Researcher: How can a small helical binder grip a site that mixes exposed hydrophobic side chains with charges and loop backbone? The target is a DJ-1/PfpI domain-containing protein from Chaetothyriales.

Target: MAEINFGFLLIPLQLLDMAGPMDIVGNISHEVISLYGPAELAKTAPKINFFHIGPSMEPVQLTGGFKAQPTTTLADCPELDYLLVGGPSLEYAENLPKDMRNFIAEQSKTVKSLFTTCTGGLVVAATGVLDGVSATANHTVLDHGREVAPRVKWNGQKNWVVDGKFWTAAGAVAGMDMMASWVQQTYGTDLLHFSTMLLEYQPRDEDGNPVTFMNGRGEVVRVSR

Starting binder: SEELEEVEFLMREYKKLYNMAEEPRDRLKANGGDPFPIAKFERQMEKARRNYRELREERDALR

Modeller: All structures and binding effects here are computed, not measured. The binder's first helix lies along target Phe213, His193 and Pro38, while its second covers target Phe194, Met197 and Leu198.

Researcher: What does E6T/E13D/M20E do in the first helix?

Modeller: It is predicted to be damaging, with no reliable pose. Binder Met20 originally rests against target Pro38, Asp190, His193 and Phe194. Glutamate there might be repelled by Asp190, though the other mutations could contribute.

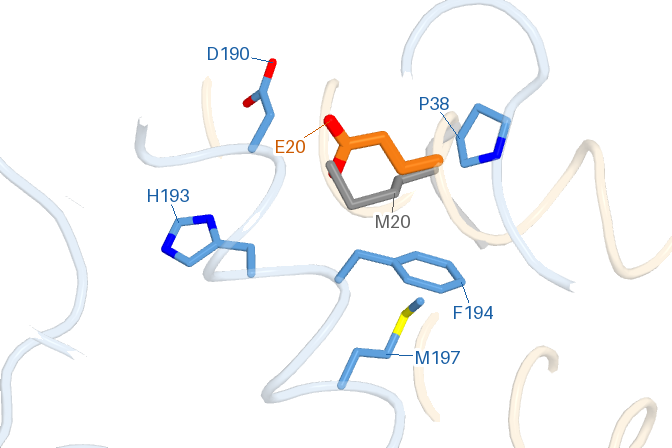
M20E overlaid on the earlier pose near target Asp190 and Phe194, with the old side chain gray, the new orange and target residues blue. Throughout, dashed lines are the polar contacts of just the one model drawn; the text counts only contacts that most of the models share.

Researcher: And Y14I/M20I/F36Q?

Modeller: This mutant is also predicted to be damaging, and its placement is uncertain. It alters binder Tyr14, which touches target Phe213 and Val223, along with Met20 and the non-contacting Phe36. None can be blamed individually.

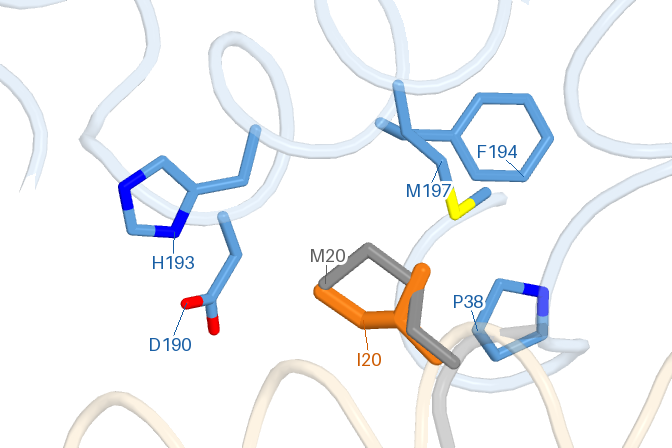
M20I beside target Pro38, His193 and Phe194.

Researcher: How does E6K/E23D/E54K fare?

Modeller: It is predicted to be tolerated, changing little. Binder Lys6 still touches target Val221, and Asp23 preserves glutamate's hydrogen bond to the target's Ala39 backbone. Position 54 hardly engages the target either way.

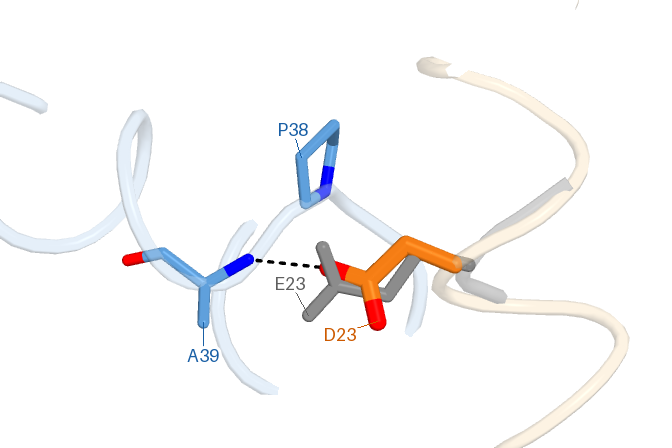
E23D beside target Pro38 and Ala39.

Researcher: What about E6D alone?

Modeller: The shorter acid is predicted to be tolerated. It still reaches target Val221, although binder Met20 loses touch with target His193.

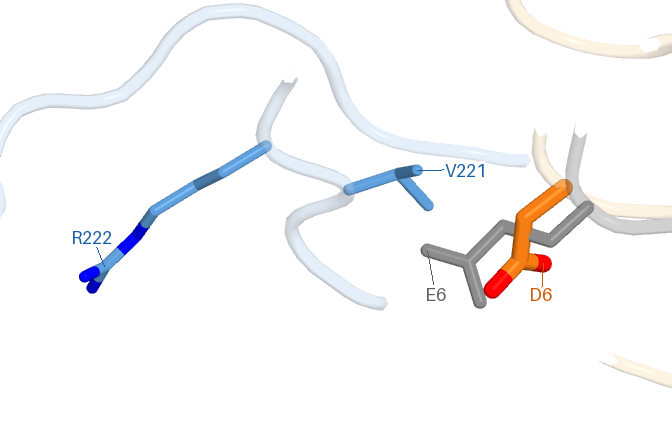
E6D near target Val221 and Arg222.

Researcher: And E6L?

Modeller: Leucine, too, is predicted to be tolerated, with no gain. Acidic, basic and hydrophobic side chains all meet target Val221, suggesting an undemanding contact in this pose.

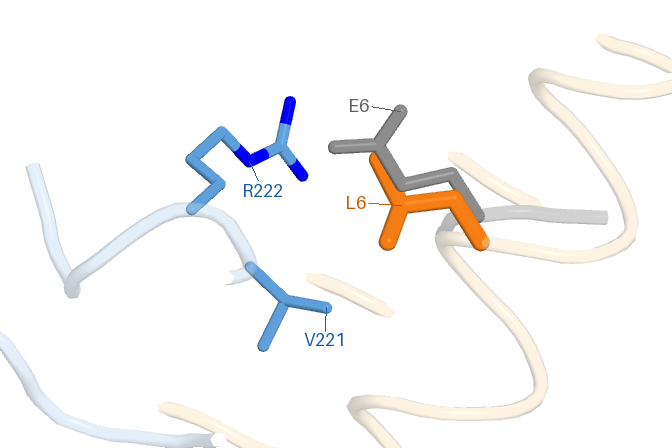
E6L near target Val221 and Arg222.

Researcher: What happens with E6F/E13R/E23K?

Modeller: The combination is predicted to be damaging. Binder Glu13 sits near target Asp190, so arginine might relieve repulsion, but no dependable pose emerges. Disturbing Glu23's hydrogen bond to the target backbone is one possible cost.

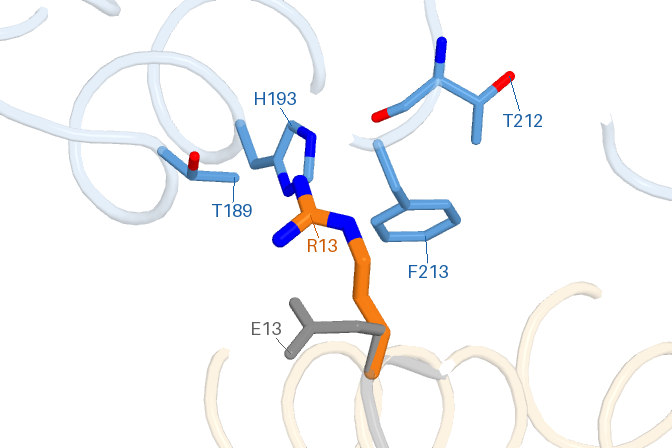
E13R overlaid on the earlier pose near target His193 and Phe213.

Researcher: How about F9E/Q44E/R49E, spanning both helices?

Modeller: These are predicted to be tolerated. Binder position 9 gives up target Phe213, Asn215 and Val221, while Glu44 stays on target Met197 and position 49 remains uninvolved. The pose shifts and binder Lys40 gains a salt bridge to target Glu200, perhaps compensating.

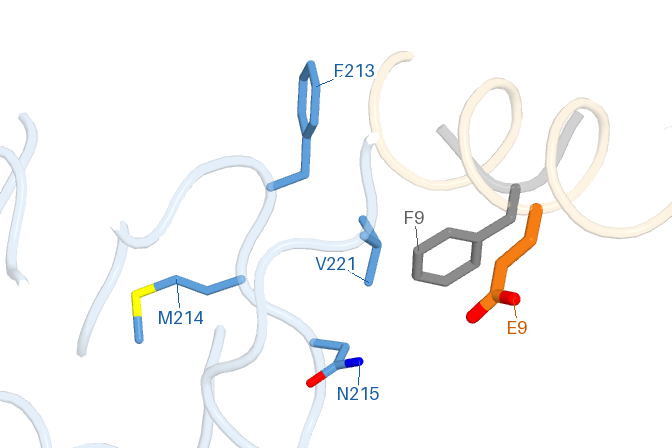
F9E with target Phe213, Asn215 and Val221.

Researcher: And E13S/E23A/F41M?

Modeller: That mutant is predicted to be damaging and has no trustworthy pose. Alanine cannot form a side-chain hydrogen bond, and methionine replaces the binder ring covering target Phe194, Met197 and Leu198. Either could matter, as could shortening Glu13 beside target Phe213.

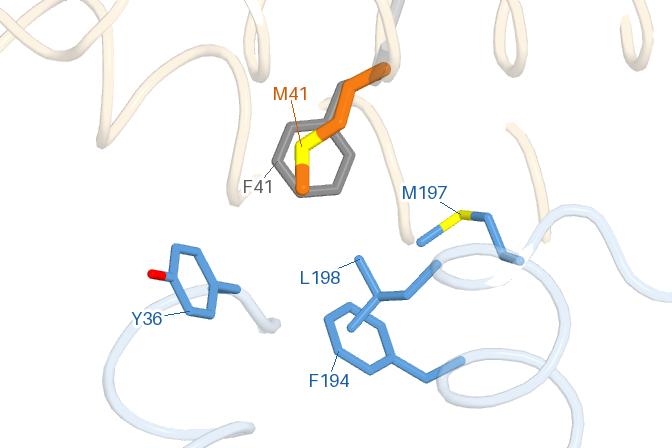
F41M among target Tyr36, Phe194, Met197 and Leu198.

Researcher: What comes of K40F/N51A/E54Q in the second helix?

Modeller: It is predicted to be strongly advantageous and becomes the running best. Binder Phe40 replaces lysine's hydrogen bond to the target's Leu198 backbone with packing against Leu198 and Glu200. In a shifted pose, binder Ala51 and Gln54 both meet target Val220, and Ala51 forms a backbone-to-backbone hydrogen bond with target Gly218. A small residue plausibly lets that loop approach, but the three mutations share the credit.

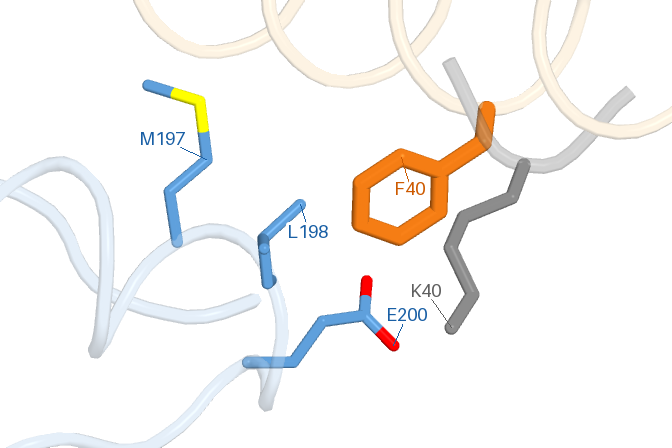
K40F beside target Met197, Leu198 and Glu200.

Researcher: From that design, what does L17I do?

Modeller: The swap is predicted to be damaging. Binder Leu17 touches target His193, Phe213 and Met214, whereas isoleucine keeps only His193. Branching closer to the backbone seems to limit its reach in this pose.

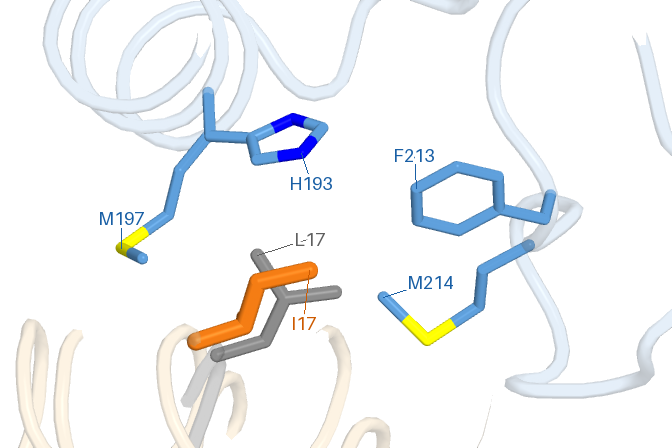
L17I with target His193, Phe213 and Met214.

Researcher: And L17D/P37E/K47R?

Modeller: This set is predicted to be severely damaging, leaving no credible pose. It puts acids where binder Leu17 meets hydrophobic surface and Pro37 meets target Tyr36, and burying charge is usually costly. It also changes binder Lys47, the salt-bridge partner of target Glu200.

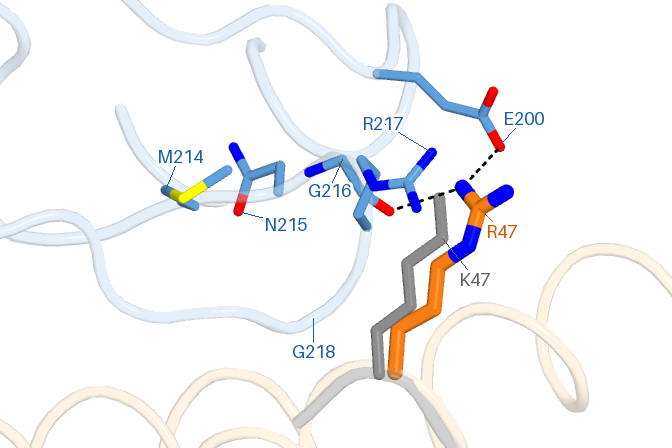
K47R near target Glu200 and the loop from Met214 to Gly218.

Researcher: What about L10A/P24S/P37M?

Modeller: Together they are predicted to be advantageous, giving a new running best. Binder Ala10 keeps target Phe213 but releases Arg222, and the pose shifts. Ser24 trades proline's packing on target Tyr36 for a hydrogen bond to its backbone, while Met37 maintains contact with that residue. Satisfying backbone polarity may help, though no mutation is isolated.

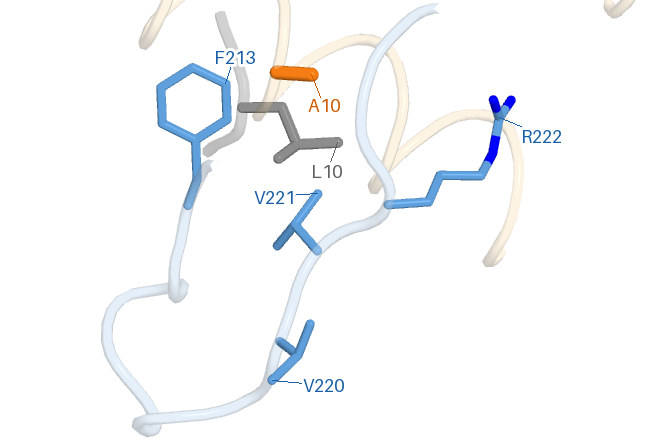
L10A near target Phe213 and Arg222.

Researcher: How does L17I fare in this background?

Modeller: Here it is predicted to be tolerated, and leucine stays. Isoleucine loses target Met197 but retains His193 and Phe213, while binder Lys16 gains a salt bridge to target Asp190. Keeping Phe213 may explain the different outcome.

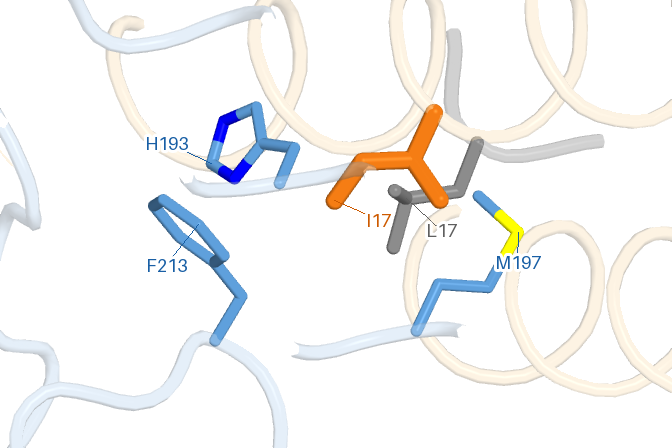
L17I with target His193, Met197 and Phe213.

Researcher: And A10L/S24P/F40M?

Modeller: The mutant is predicted to be damaging. Binder Leu10 regains target Arg222 as the pose moves, but Pro24 forfeits the hydrogen bond to target Tyr36. Met40 only grazes target Leu198, where phenylalanine covers Met197, Leu198 and Glu200. Both losses are plausible causes.

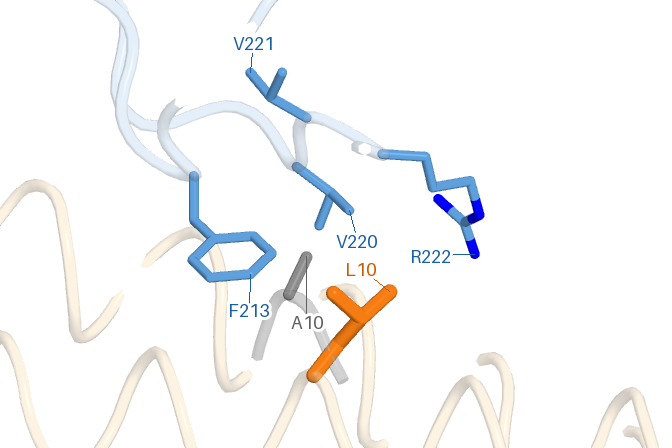
A10L near target Phe213 and Arg222.

Researcher: What does Y14L do?

Modeller: Leucine is predicted to be tolerated, leaving the running best unchanged. Binder position 14 exchanges target Phe213 for Met214, apparently an even trade.

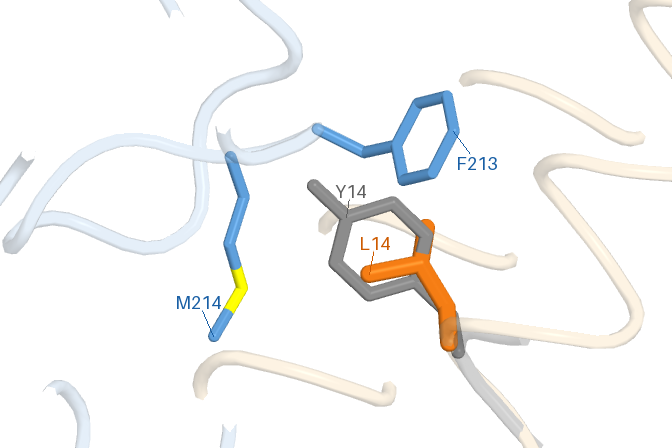
Y14L beside target Phe213 and Met214, with the old binder overlaid on the new pose.

Researcher: And Y14I?

Modeller: Isoleucine is predicted to be advantageous and is carried forward. It touches both target Phe213 and Met214, suggesting a better fit than tyrosine or leucine. Binder Glu6 also gains a salt bridge and backbone hydrogen bond with target Arg225. Y14I appears in an earlier mutant predicted to be damaging, so its companions or the background probably matter there.

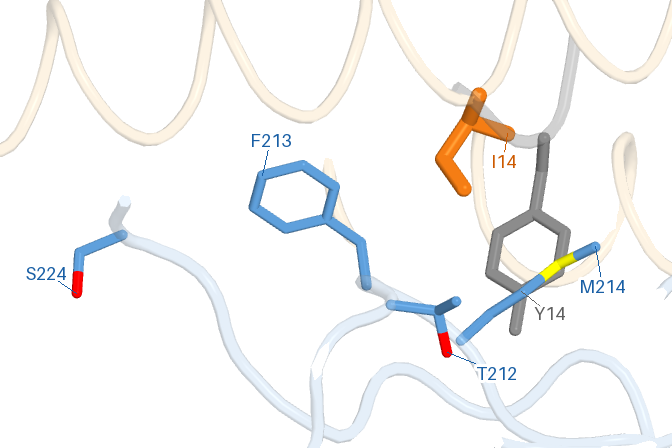
Y14I beside target Phe213 and Met214.

Researcher: Which design is best overall?

Modeller: The one carrying L10A/Y14I/P24S/P37M/K40F/N51A/E54Q. It has a confidently modelled interface and is predicted to bind far better than the start.

Final binder: SEELEEVEFAMREIKKLYNMAEESRDRLKANGGDPFMIAFFERQMEKARRAYRQLREERDALR

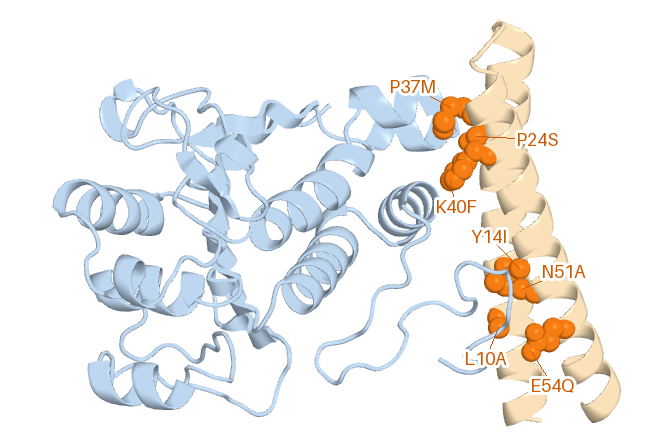
The final complex, with the target pale blue, the binder pale orange and side chains differing from the start as orange spheres.

Researcher: What does this target want from a binder?

Modeller: The predictions favor a hydrophobic core: binder Ile14 against target Phe213 and Met214, Leu17 against His193 and Met197, Met20 against Pro38 and Phe194, and aromatic rings at 40 and 41 over Met197 and Leu198. They favor small residues at binder positions 10 and 51, though that evidence comes from combined mutations.

Around this core, the favored design has polar partners. Binder Glu23, Ser24 and Arg27 hydrogen-bond to target backbone between Ser34 and Ala39, Gln54 bonds to the target's Val220 backbone, and Lys47 and Glu6 pair with target Glu200 and Arg225, respectively. The predictions suggest avoiding acids at binder positions 17 and 20, removing the rings at 40 and 41, or sacrificing those backbone hydrogen bonds, although each warning rests on mutants with several changes.